Interviewer: What is the target, and where does the binder sit on it?

Designer: It is the GTP-dependent dephospho-CoA kinase of Pyrobaculum arsenaticum. The binder, an antibody Fv, covers a patch of loops, helices and strands where acidic, basic and nonpolar side chains mix. All structures and binding outcomes here are computed, and none comes from an experiment.

Interviewer: The target sequence is: MTCYKLSRRRDLFAFPYPLTVWRDPPRSVEVVRDFVESYDIRHIYTVGDVVTRNFLEYGLAPTSVAVDEKTRRGIKVEGLGLYKRVIRVNNPPGYITEEAWAAVEEAVEGGVLIKVDGEEDMLSLAFIKLAPPRSVVAYGHYLGALVAIPVDWYRDSILRLFNYLEQCQQKA

The starting Fv is: VH: EVQLLESGGDLVQPGGSLRLSCAASGFTFSGYAMSWVRQAPGKGLEWVSAISGSGGNTYYADSVKGRFTISRDNSQNTLYLQMNSLRVEDTAVYICAKDWSNFYGYFDYWGQGTLVTVSS VL: DIQMTQSPSSLSASVGDRVTITCRASQGIRSWLAWFQQKPGKAPKSLIEAASQLEDKVPTQFSGSGSGTDFTLTISSLQPEDFATYYCQQYEDYPITFGGGTKVEIK

The two are predicted to dock like this:
């Protein structure tokens, strides 16, 4: 059973890990495109509505995506129809629930849209752990930057954040 | 609707050259890698070449490396294959294929192809 | 390079038969495998991506399974329109490679 709850050191989860891009779209997406092409990256996973919308809008379609569709009332992320397999999960703030973890296990294989009831931001850690080699996991920083994690370079460093999570049990 | 329309296939002599085109529509062309795949008469599919969405990176099968050049014009939504030093074994239907993303490798849409015949 | 070995190379079957086609990769490819259908004189048609995920509007008699090195396409009840050649394709790494194809013919 794989379930995690944020326990302590929330500041470390908010650190702008490399690569952090302090540019507005479309330039932020263009920087990631240049990186992906220069380093032979095969897969991009986006976590969050704004990041996903920007990647889809500016022509760098992710392999799979996770969104909660609650960023703005009545505003939808365009282009989600590309993803033929839709998985819906419950994921409270500060958690990676068992069902969210299982959804990411499927999503790293490609073609998946994860729709999150709750918050999706912790799923970035699950993607970073589970993504195959030559992957980038992208999410938004709360200060407005784009964070794009090349897992081949930074997975082990970022997985140390699991030391600050507790294992949990889902209750009805 | 995604459409891929190849053109430029012809009969050429060994050692000759040909330029194939693939007109794309129905998607944001520059967001996707593109490939050429060929099929010799009565034979299976063989991947030939791929190019990134921006055009900045390319891959080639060993059998065509140094002789073929893949390129794209994103302003005209067109993929190209320049084929030089053609050999009889290059005879095939050449098919334009859309990558699902940028070098994902799964081809979700295919053109009908254009026939290249290399014979003396 | 990753070699894809597809079998059988051809088979004869009747409408309603269950048909099984296999592909083996020369090394692990996780689930990065697709299946395509091709009818004579037509472009290949995408059936399955990621070993088991059916494309839109693909009939439900088609299913895919496997991971790692061994993969299977199953047609649970063969229909008249399913007589075609089927190809597997790996997309774990370049060069992209295909199986040799399986021609499914009317018995």
């Amino acid at each position: 059973m794989t379930c995690y709850k944020l326990s302590r050191r929330r500041d470390l989860f908010a650190f702008p890990y490399p690569l952090t891009v302090w540019r507005d779209p479309p330039r932020s997406v263009e920087v990631v495109r240049d990186f992906v092409e220069s380093y032979d990256i095969r897969h991009i996973y986006t976590v969050g509505d704004v990041v996903t919308r920007n990647f889809l809008e500016y022509g760098l379609a992710p392999t799979s995506v996770a969104v909660d569709e609650k960023t703005r009332r009545g505003i939808k992320v365009e282009g989600l129809g590309l993803y033929k397999r839709v998985i819906r999960v419950n994921n409270p703030p500060g958690y990676i629930t068992e069902e969210a973890w299982a959804a990411v296990e499927e999503a790293v294989e490609g073609g998946v849209l994860i729709k999150v009831d709750g918050e999706e931001d912790m799923l970035s850690l699950a993607f970073i752990k589970l993504a195959p080699p030559r992957s980038v996991v992208a999410y938004g920083h709360y200060l407005g930057a784009l964070v794009a994690i090349p897992v081949d370079w930074y997975r082990d460093s970022i997985l140390r954040l699991f030391n600050y999570l507790e294992q949990c049990q889902q209750k009805a | 609707e995604v459409q891929l329309l190849e053109s430029g296939g012809d009969l050429v002599q060994p050692g000759g050259s040909l330029r194939l085109s693939c007109a794309a529509s129905g998607f944001t062309f520059s967001g996707y890698a593109m490939s050429w795949v060929r099929q010799a008469p009565g034979k299976g599919l063989e991947w030939v070449s791929a190019i990134s969405g921006s055009g900045g990176n390319t891959y080639y099968a060993d059998s065509v490396k140094g002789r073929f050049t893949i390129s794209r014009d994103n302003s005209q939504n067109t993929l190209y294959l320049q084929m030089n030093s053609l050999r009889v074994e290059d005879t095939a239907v050449y098919i334009c294929a859309k990558d699902w993303s940028n070098f994902y490798g799964y081809f979700d849409y295919w053109g009908q192809g254009t026939l290249v015949t290399v014979s003396s | 390079d990753i070699q894809m070995t597809q079998s059988p190379s051809s088979l004869s079957a009747s409408v309603g038969d269950r048909v099984t086609i296999t592909c083996r990769a020369s090394q692990g490819i996780r689930s990065w495998l697709a299946w395509f259908q091709q009818k004579p004189g037509k472009a290949p048609k995408s059936l399955i991506e990621a070993a088991s995920q059916l494309e839109d509007k693909v009939p439900t008699q088609f299913s895919g399974s496997g991971s790692g090195t061994d993969f299977t396409l199953t047609i649970s009840s063969l229909q008249p329109e399913d007589f075609a050649t089927y190809y597997c394709q790996q997309y774990e790494d370049y060069p992209i490679t295909f199986g040799g194809g399986t021609k499914v013919e009317i018995k």

How do they meet?

Designer: Binder residues carry HC or LC for heavy or light chain, numbered sequentially along each, and unprefixed residues are the target's. HC S54, HC N57 and HC N102 hydrogen-bond to E37. Backbone groups from both chains hold R42, which also pairs with LC D93. HC W100, HC Y104 and LC W32 supply aromatic surface. This design is our first template, meaning the best so far, against which each candidate is judged.

Interviewer: What's the binding outcome of F to Y at HC position 103 with Q to E at LC position 53?

Designer: A predicted reduction, so the template stays. HC F103 binds R42 through its backbone, and LC Q53 grazes R85. The candidate adds a hydroxyl and a negative charge, but it cannot be placed reliably on the target, so contacts don't explain the loss.

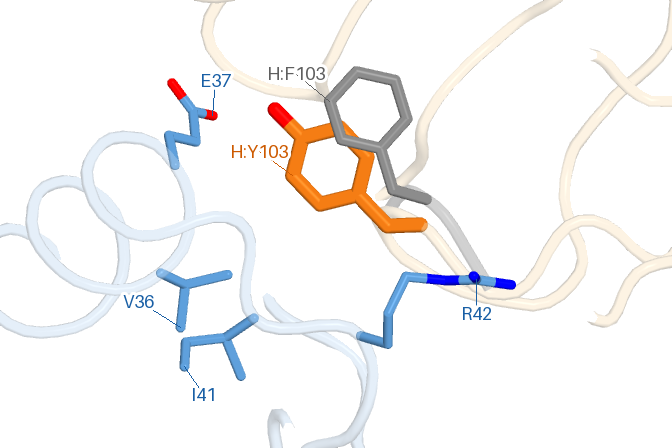
F to Y at HC position 103 near V36, E37, I41 and R42, with the old side chain gray, the new one orange and target residues blue. Here and below, any dashes link polar atoms that lie close in one sampled model; a bond that most other predictions lack is treated as absent in the text.

Interviewer: In short, what is the expected effect of G to Q at HC position 31 with Q to W at LC position 53?

Designer: It is expected to diminish binding, and neither is kept. HC G31 only brushes R33 and G59, as LC Q53 does R85. Both substitutions add bulk, but the resulting pose is too uncertain to show whether either causes crowding.

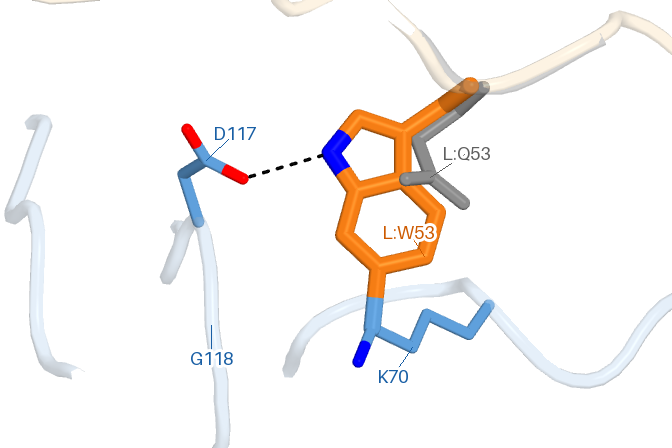
Q to W at LC position 53, with the old binder laid onto the new pose and target K70, D117 and G118 drawn.

Interviewer: Would N to R at HC position 57 with Q to Y at LC position 53 make it bind any differently?

Designer: Yes, more strongly in the prediction, and this becomes the template. HC N57 lies against E37 and bonds to its backbone, whereas the longer, positive arginine forms a salt bridge with D40. LC Y53 turns a glancing contact into a ring resting on R85, with hydrogen bonds to R85 and E106. Either substitution could account for the gain.

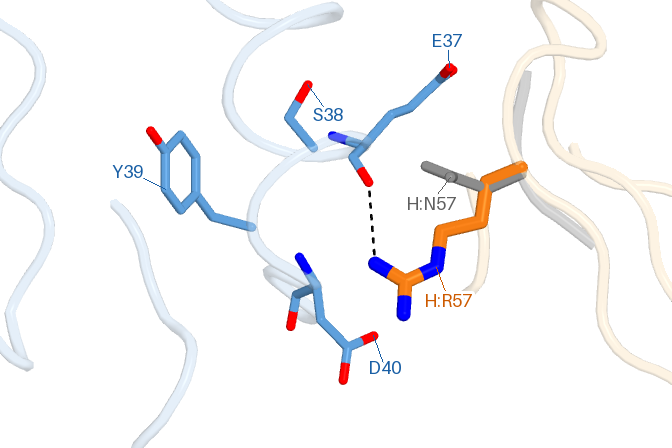
N to R at HC position 57, beside target E37, S38, Y39 and D40.

Interviewer: Give me a call on R to T at HC position 57: keep, cut or indifferent?

Designer: Cut, because predicted binding worsens sharply. Threonine is short and neutral, so it cannot replace arginine's salt bridge with D40. That is a plausible cause, though the candidate has no dependable pose to confirm it.

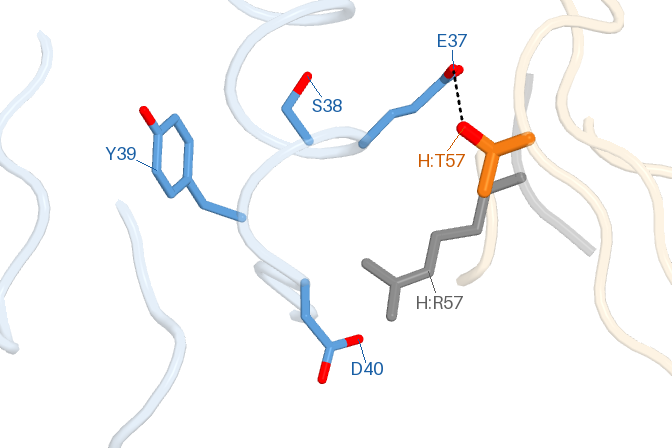
R to T at HC position 57, beside target E37, S38, Y39 and D40.

Interviewer: Can Y to M at LC position 91 out-bind the template?

Designer: No, it is predicted to fall short and is dropped. Methionine keeps the backbone hydrogen bond to R42, but HC Y104 loses its own, and gains such as a salt bridge from LC E49 to R85 apparently don't compensate. The tyrosine ring may help shape the loops around R42.

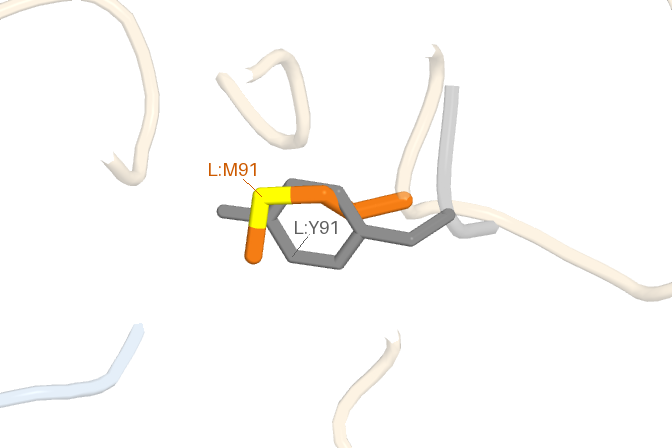
Y to M at LC position 91, with no target residue close enough to draw.

Interviewer: Does S to W at HC position 54 strengthen or weaken the complex?

Designer: Neither, as modelled, so serine stays. Serine hydrogen-bonds to E37, while tryptophan leans on R33 and E37 and bonds to E37 through its backbone. Neighbouring backbone groups also engage E37, but HC R57 loses its salt bridge with D40. The gains and losses may cancel.

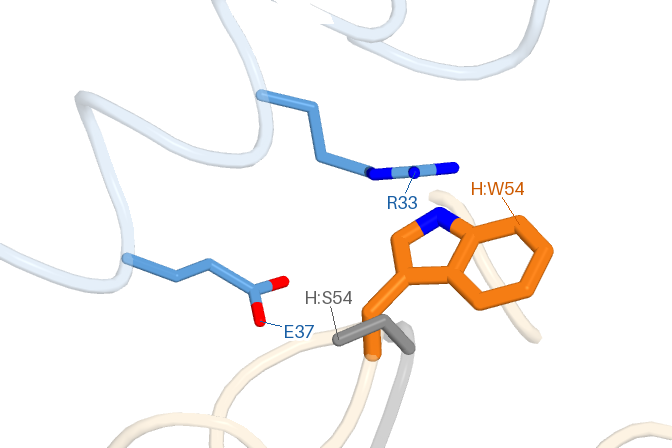
S to W at HC position 54, beside target R33 and E37.

Interviewer: What's the binding outcome of R to K at HC position 57?

Designer: A predicted improvement, giving a new template. Lysine retains the salt bridge with D40 without arginine's additional packing there. Its slimmer charged tip may fit more easily, but the contacts alone don't explain the advantage.

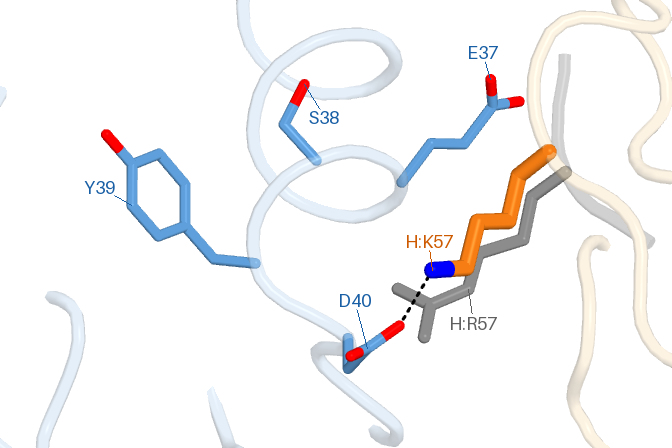
R to K at HC position 57, beside target E37, S38, Y39 and D40.

Interviewer: Briefly, what should I expect from K to R at HC position 57 with S to W at HC position 101?

Designer: Expect greatly diminished binding, so the template stands. HC K57 pairs with D40 and HC S101 bonds to the backbone of A61, while the candidate finds no convincing placement. Arginine already ranks below lysine, and tryptophan may be too large for serine's space, but that substitution isn't seen alone.

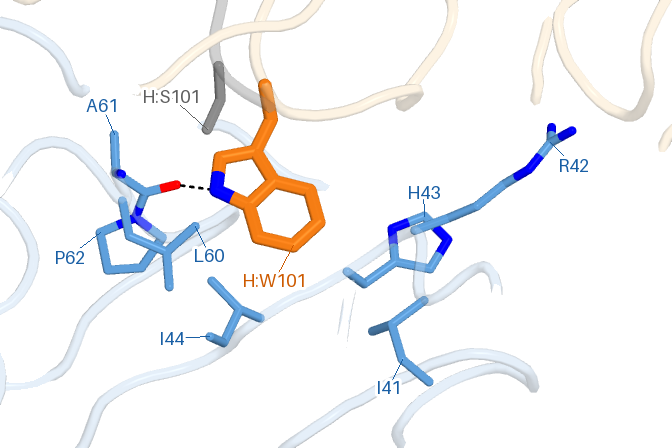
S to W at HC position 101, among target I41 to I44 and L60 to P62.

Interviewer: Would G to Q at HC position 31 with N to D at HC position 102 change how it binds?

Designer: Yes, it is predicted to bind far more weakly, and both are discarded. HC G31 skims G59, while HC N102 touches L60 and hydrogen-bonds to E37. Aspartate would swap a hydrogen-bond donor for a negative charge beside that glutamate. Repulsion is a reasonable inference, but the new pose is unreliable and the glutamine may contribute.

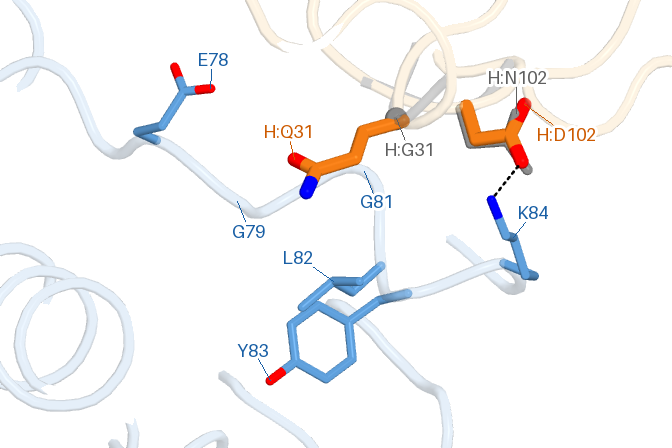
N to D at HC position 102 and G to Q at HC position 31, with the old binder laid onto the new pose near target E78, G79 and G81 to K84.

Interviewer: Keep, cut or indifferent on F to Q at HC position 103 with W to L at LC position 32?

Designer: Cut, as computed binding is much worse. HC Q103 preserves the backbone bond to R42 but has no ring. LC W32 rests against H43 and bonds to the backbone of E109, whereas leucine merely sits against E109. HC K57 also loses its salt bridge, and LC Y94 its contact with R42. Removing either aromatic side chain could loosen the fit.

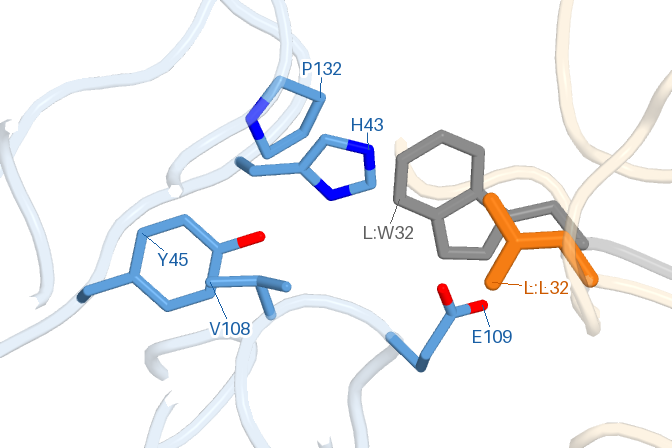
W to L at LC position 32, near target H43, Y45, V108, E109 and P132.

Interviewer: Can a candidate with N to H at HC position 102 and E to Y at LC position 49 out-bind the template?

Designer: Yes, by a wide predicted margin, and it becomes the template. HC H102 trades asparagine's E37 hydrogen bond and L60 contact for a seat against V36, E37 and I44, bonding to the backbone of I41. In the framework, LC E49 has no stable target contact, but tyrosine reaches the backbone of G110. HC G31 and HC W100 gain backbone partners in A61 and T63, although some links go, including the HC K57 salt bridge. Rings that also hydrogen-bond seem to suit these spots, but the credit can't be divided.

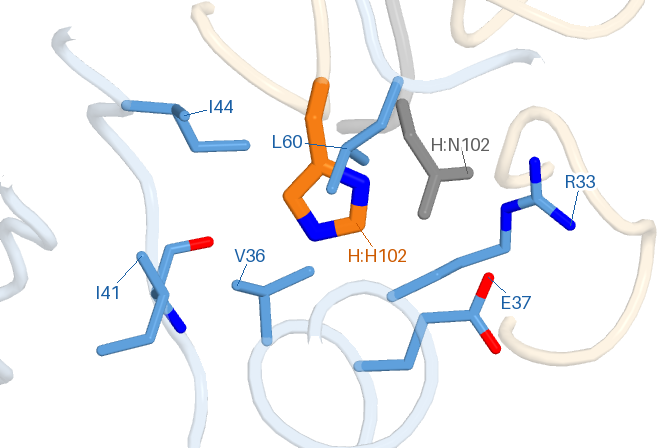
N to H at HC position 102, among target R33, V36, E37, I41, I44 and L60.

Interviewer: Does Y to W at HC position 32 with H to Y at HC position 102 strengthen or weaken the complex?

Designer: It weakens the modelled complex, so neither carries forward. HC W32 adds L56 to tyrosine's contacts with A61 and L82. HC Y102 spreads toward R33, G59 and L60 and bonds to E37 and A61, but gives up I44 and the I41 backbone. HC W100 also loses its bond to T63. Histidine's particular fit may matter more than broader contact.

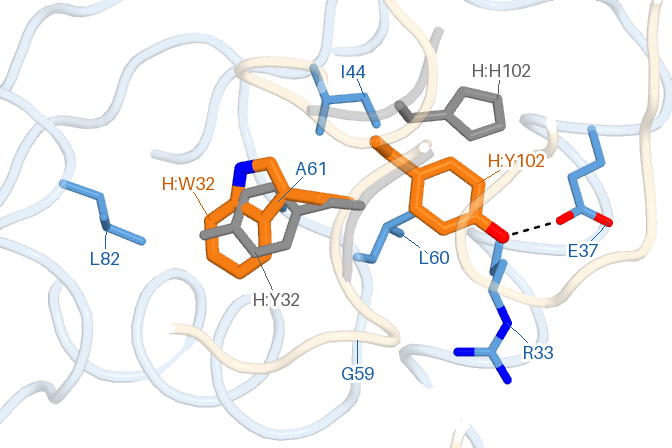
H to Y at HC position 102 and Y to W at HC position 32, near target R33, E37, I44, G59 to A61 and L82.

Interviewer: What's the outcome of R to Y at LC position 30 with W to H at LC position 32?

Designer: A reduction in predicted binding, leaving the template unchanged. LC R30 lies against P133, while tyrosine finds no lasting partner. LC W32 covers H43, E109 and P132, but the smaller histidine hardly reaches H43 and E109. LC S31 also loses its bond to E109, and LC E92 its hold on R134, suggesting this side of the interface loosens.

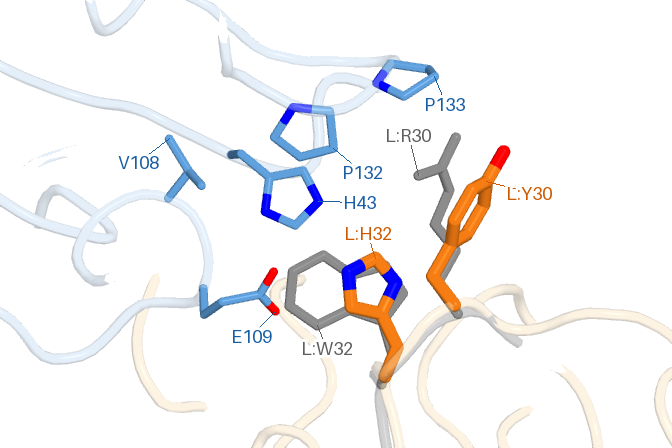
W to H at LC position 32 and R to Y at LC position 30, near target H43, V108, E109, P132 and P133.

Interviewer: What is the expected effect of W to N at HC position 100?

Designer: Essentially none is expected, and tryptophan stays. It bonds to the backbone of T63 and lies against L82, Y83 and G111, while asparagine only grazes T63, G110 and G111. New contacts, including a hydrogen bond from HC S101 to T63, may make up the difference.

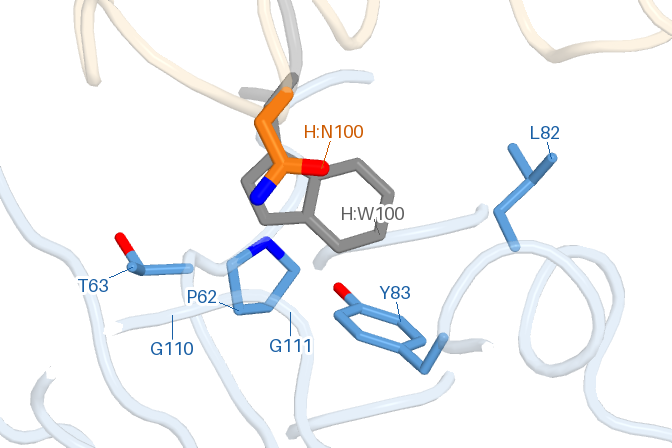
W to N at HC position 100, near target P62, T63, L82, Y83, G110 and G111.

Interviewer: Which design comes out best overall?

Designer: The one carrying HC K57, HC H102, LC Y49 and LC Y53. It is predicted to bind far better than the start, with a confidently modelled interface. Its sequence is: VH: EVQLLESGGDLVQPGGSLRLSCAASGFTFSGYAMSWVRQAPGKGLEWVSAISGSGGKTYYADSVKGRFTISRDNSQNTLYLQMNSLRVEDTAVYICAKDWSHFYGYFDYWGQGTLVTVSS VL: DIQMTQSPSSLSASVGDRVTITCRASQGIRSWLAWFQQKPGKAPKSLIYAASYLEDKVPTQFSGSGSGTDFTLTISSLQPEDFATYYCQQYEDYPITFGGGTKVEIK

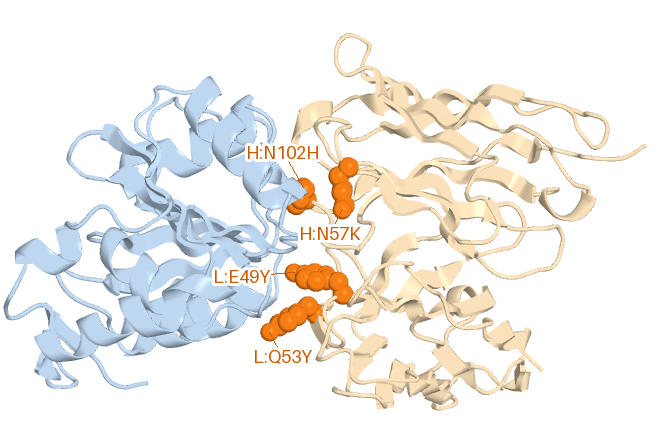
The whole final complex, with the target pale blue, the binder pale orange and side chains that differ from the start as orange spheres.

Interviewer: So what does this target want from a binder?

Designer: The predictions favor backbone hydrogen bonds around R42, acidic LC E92 and LC D93 by R134, hydroxyl groups facing E37 and D40, and aromatic cover over H43 from HC Y104 and LC W32. They favor histidine at HC position 102 together with tyrosine at LC position 49, both bonding to target backbone, and the best design rests LC Y53 against R85. At HC position 57 they prefer a long positive side chain, lysine above arginine, although its D40 salt bridge is absent from the final model.

They disfavor threonine at HC position 57 and methionine at LC position 91. Less certainly, since these come from paired substitutions, they argue against aspartate or tyrosine at HC position 102, bulk at HC positions 31 and 101, replacing HC F103 and shrinking LC W32. HC positions 54 and 100 look more forgiving, each accepting either tryptophan or a small polar side chain with little change in predicted binding.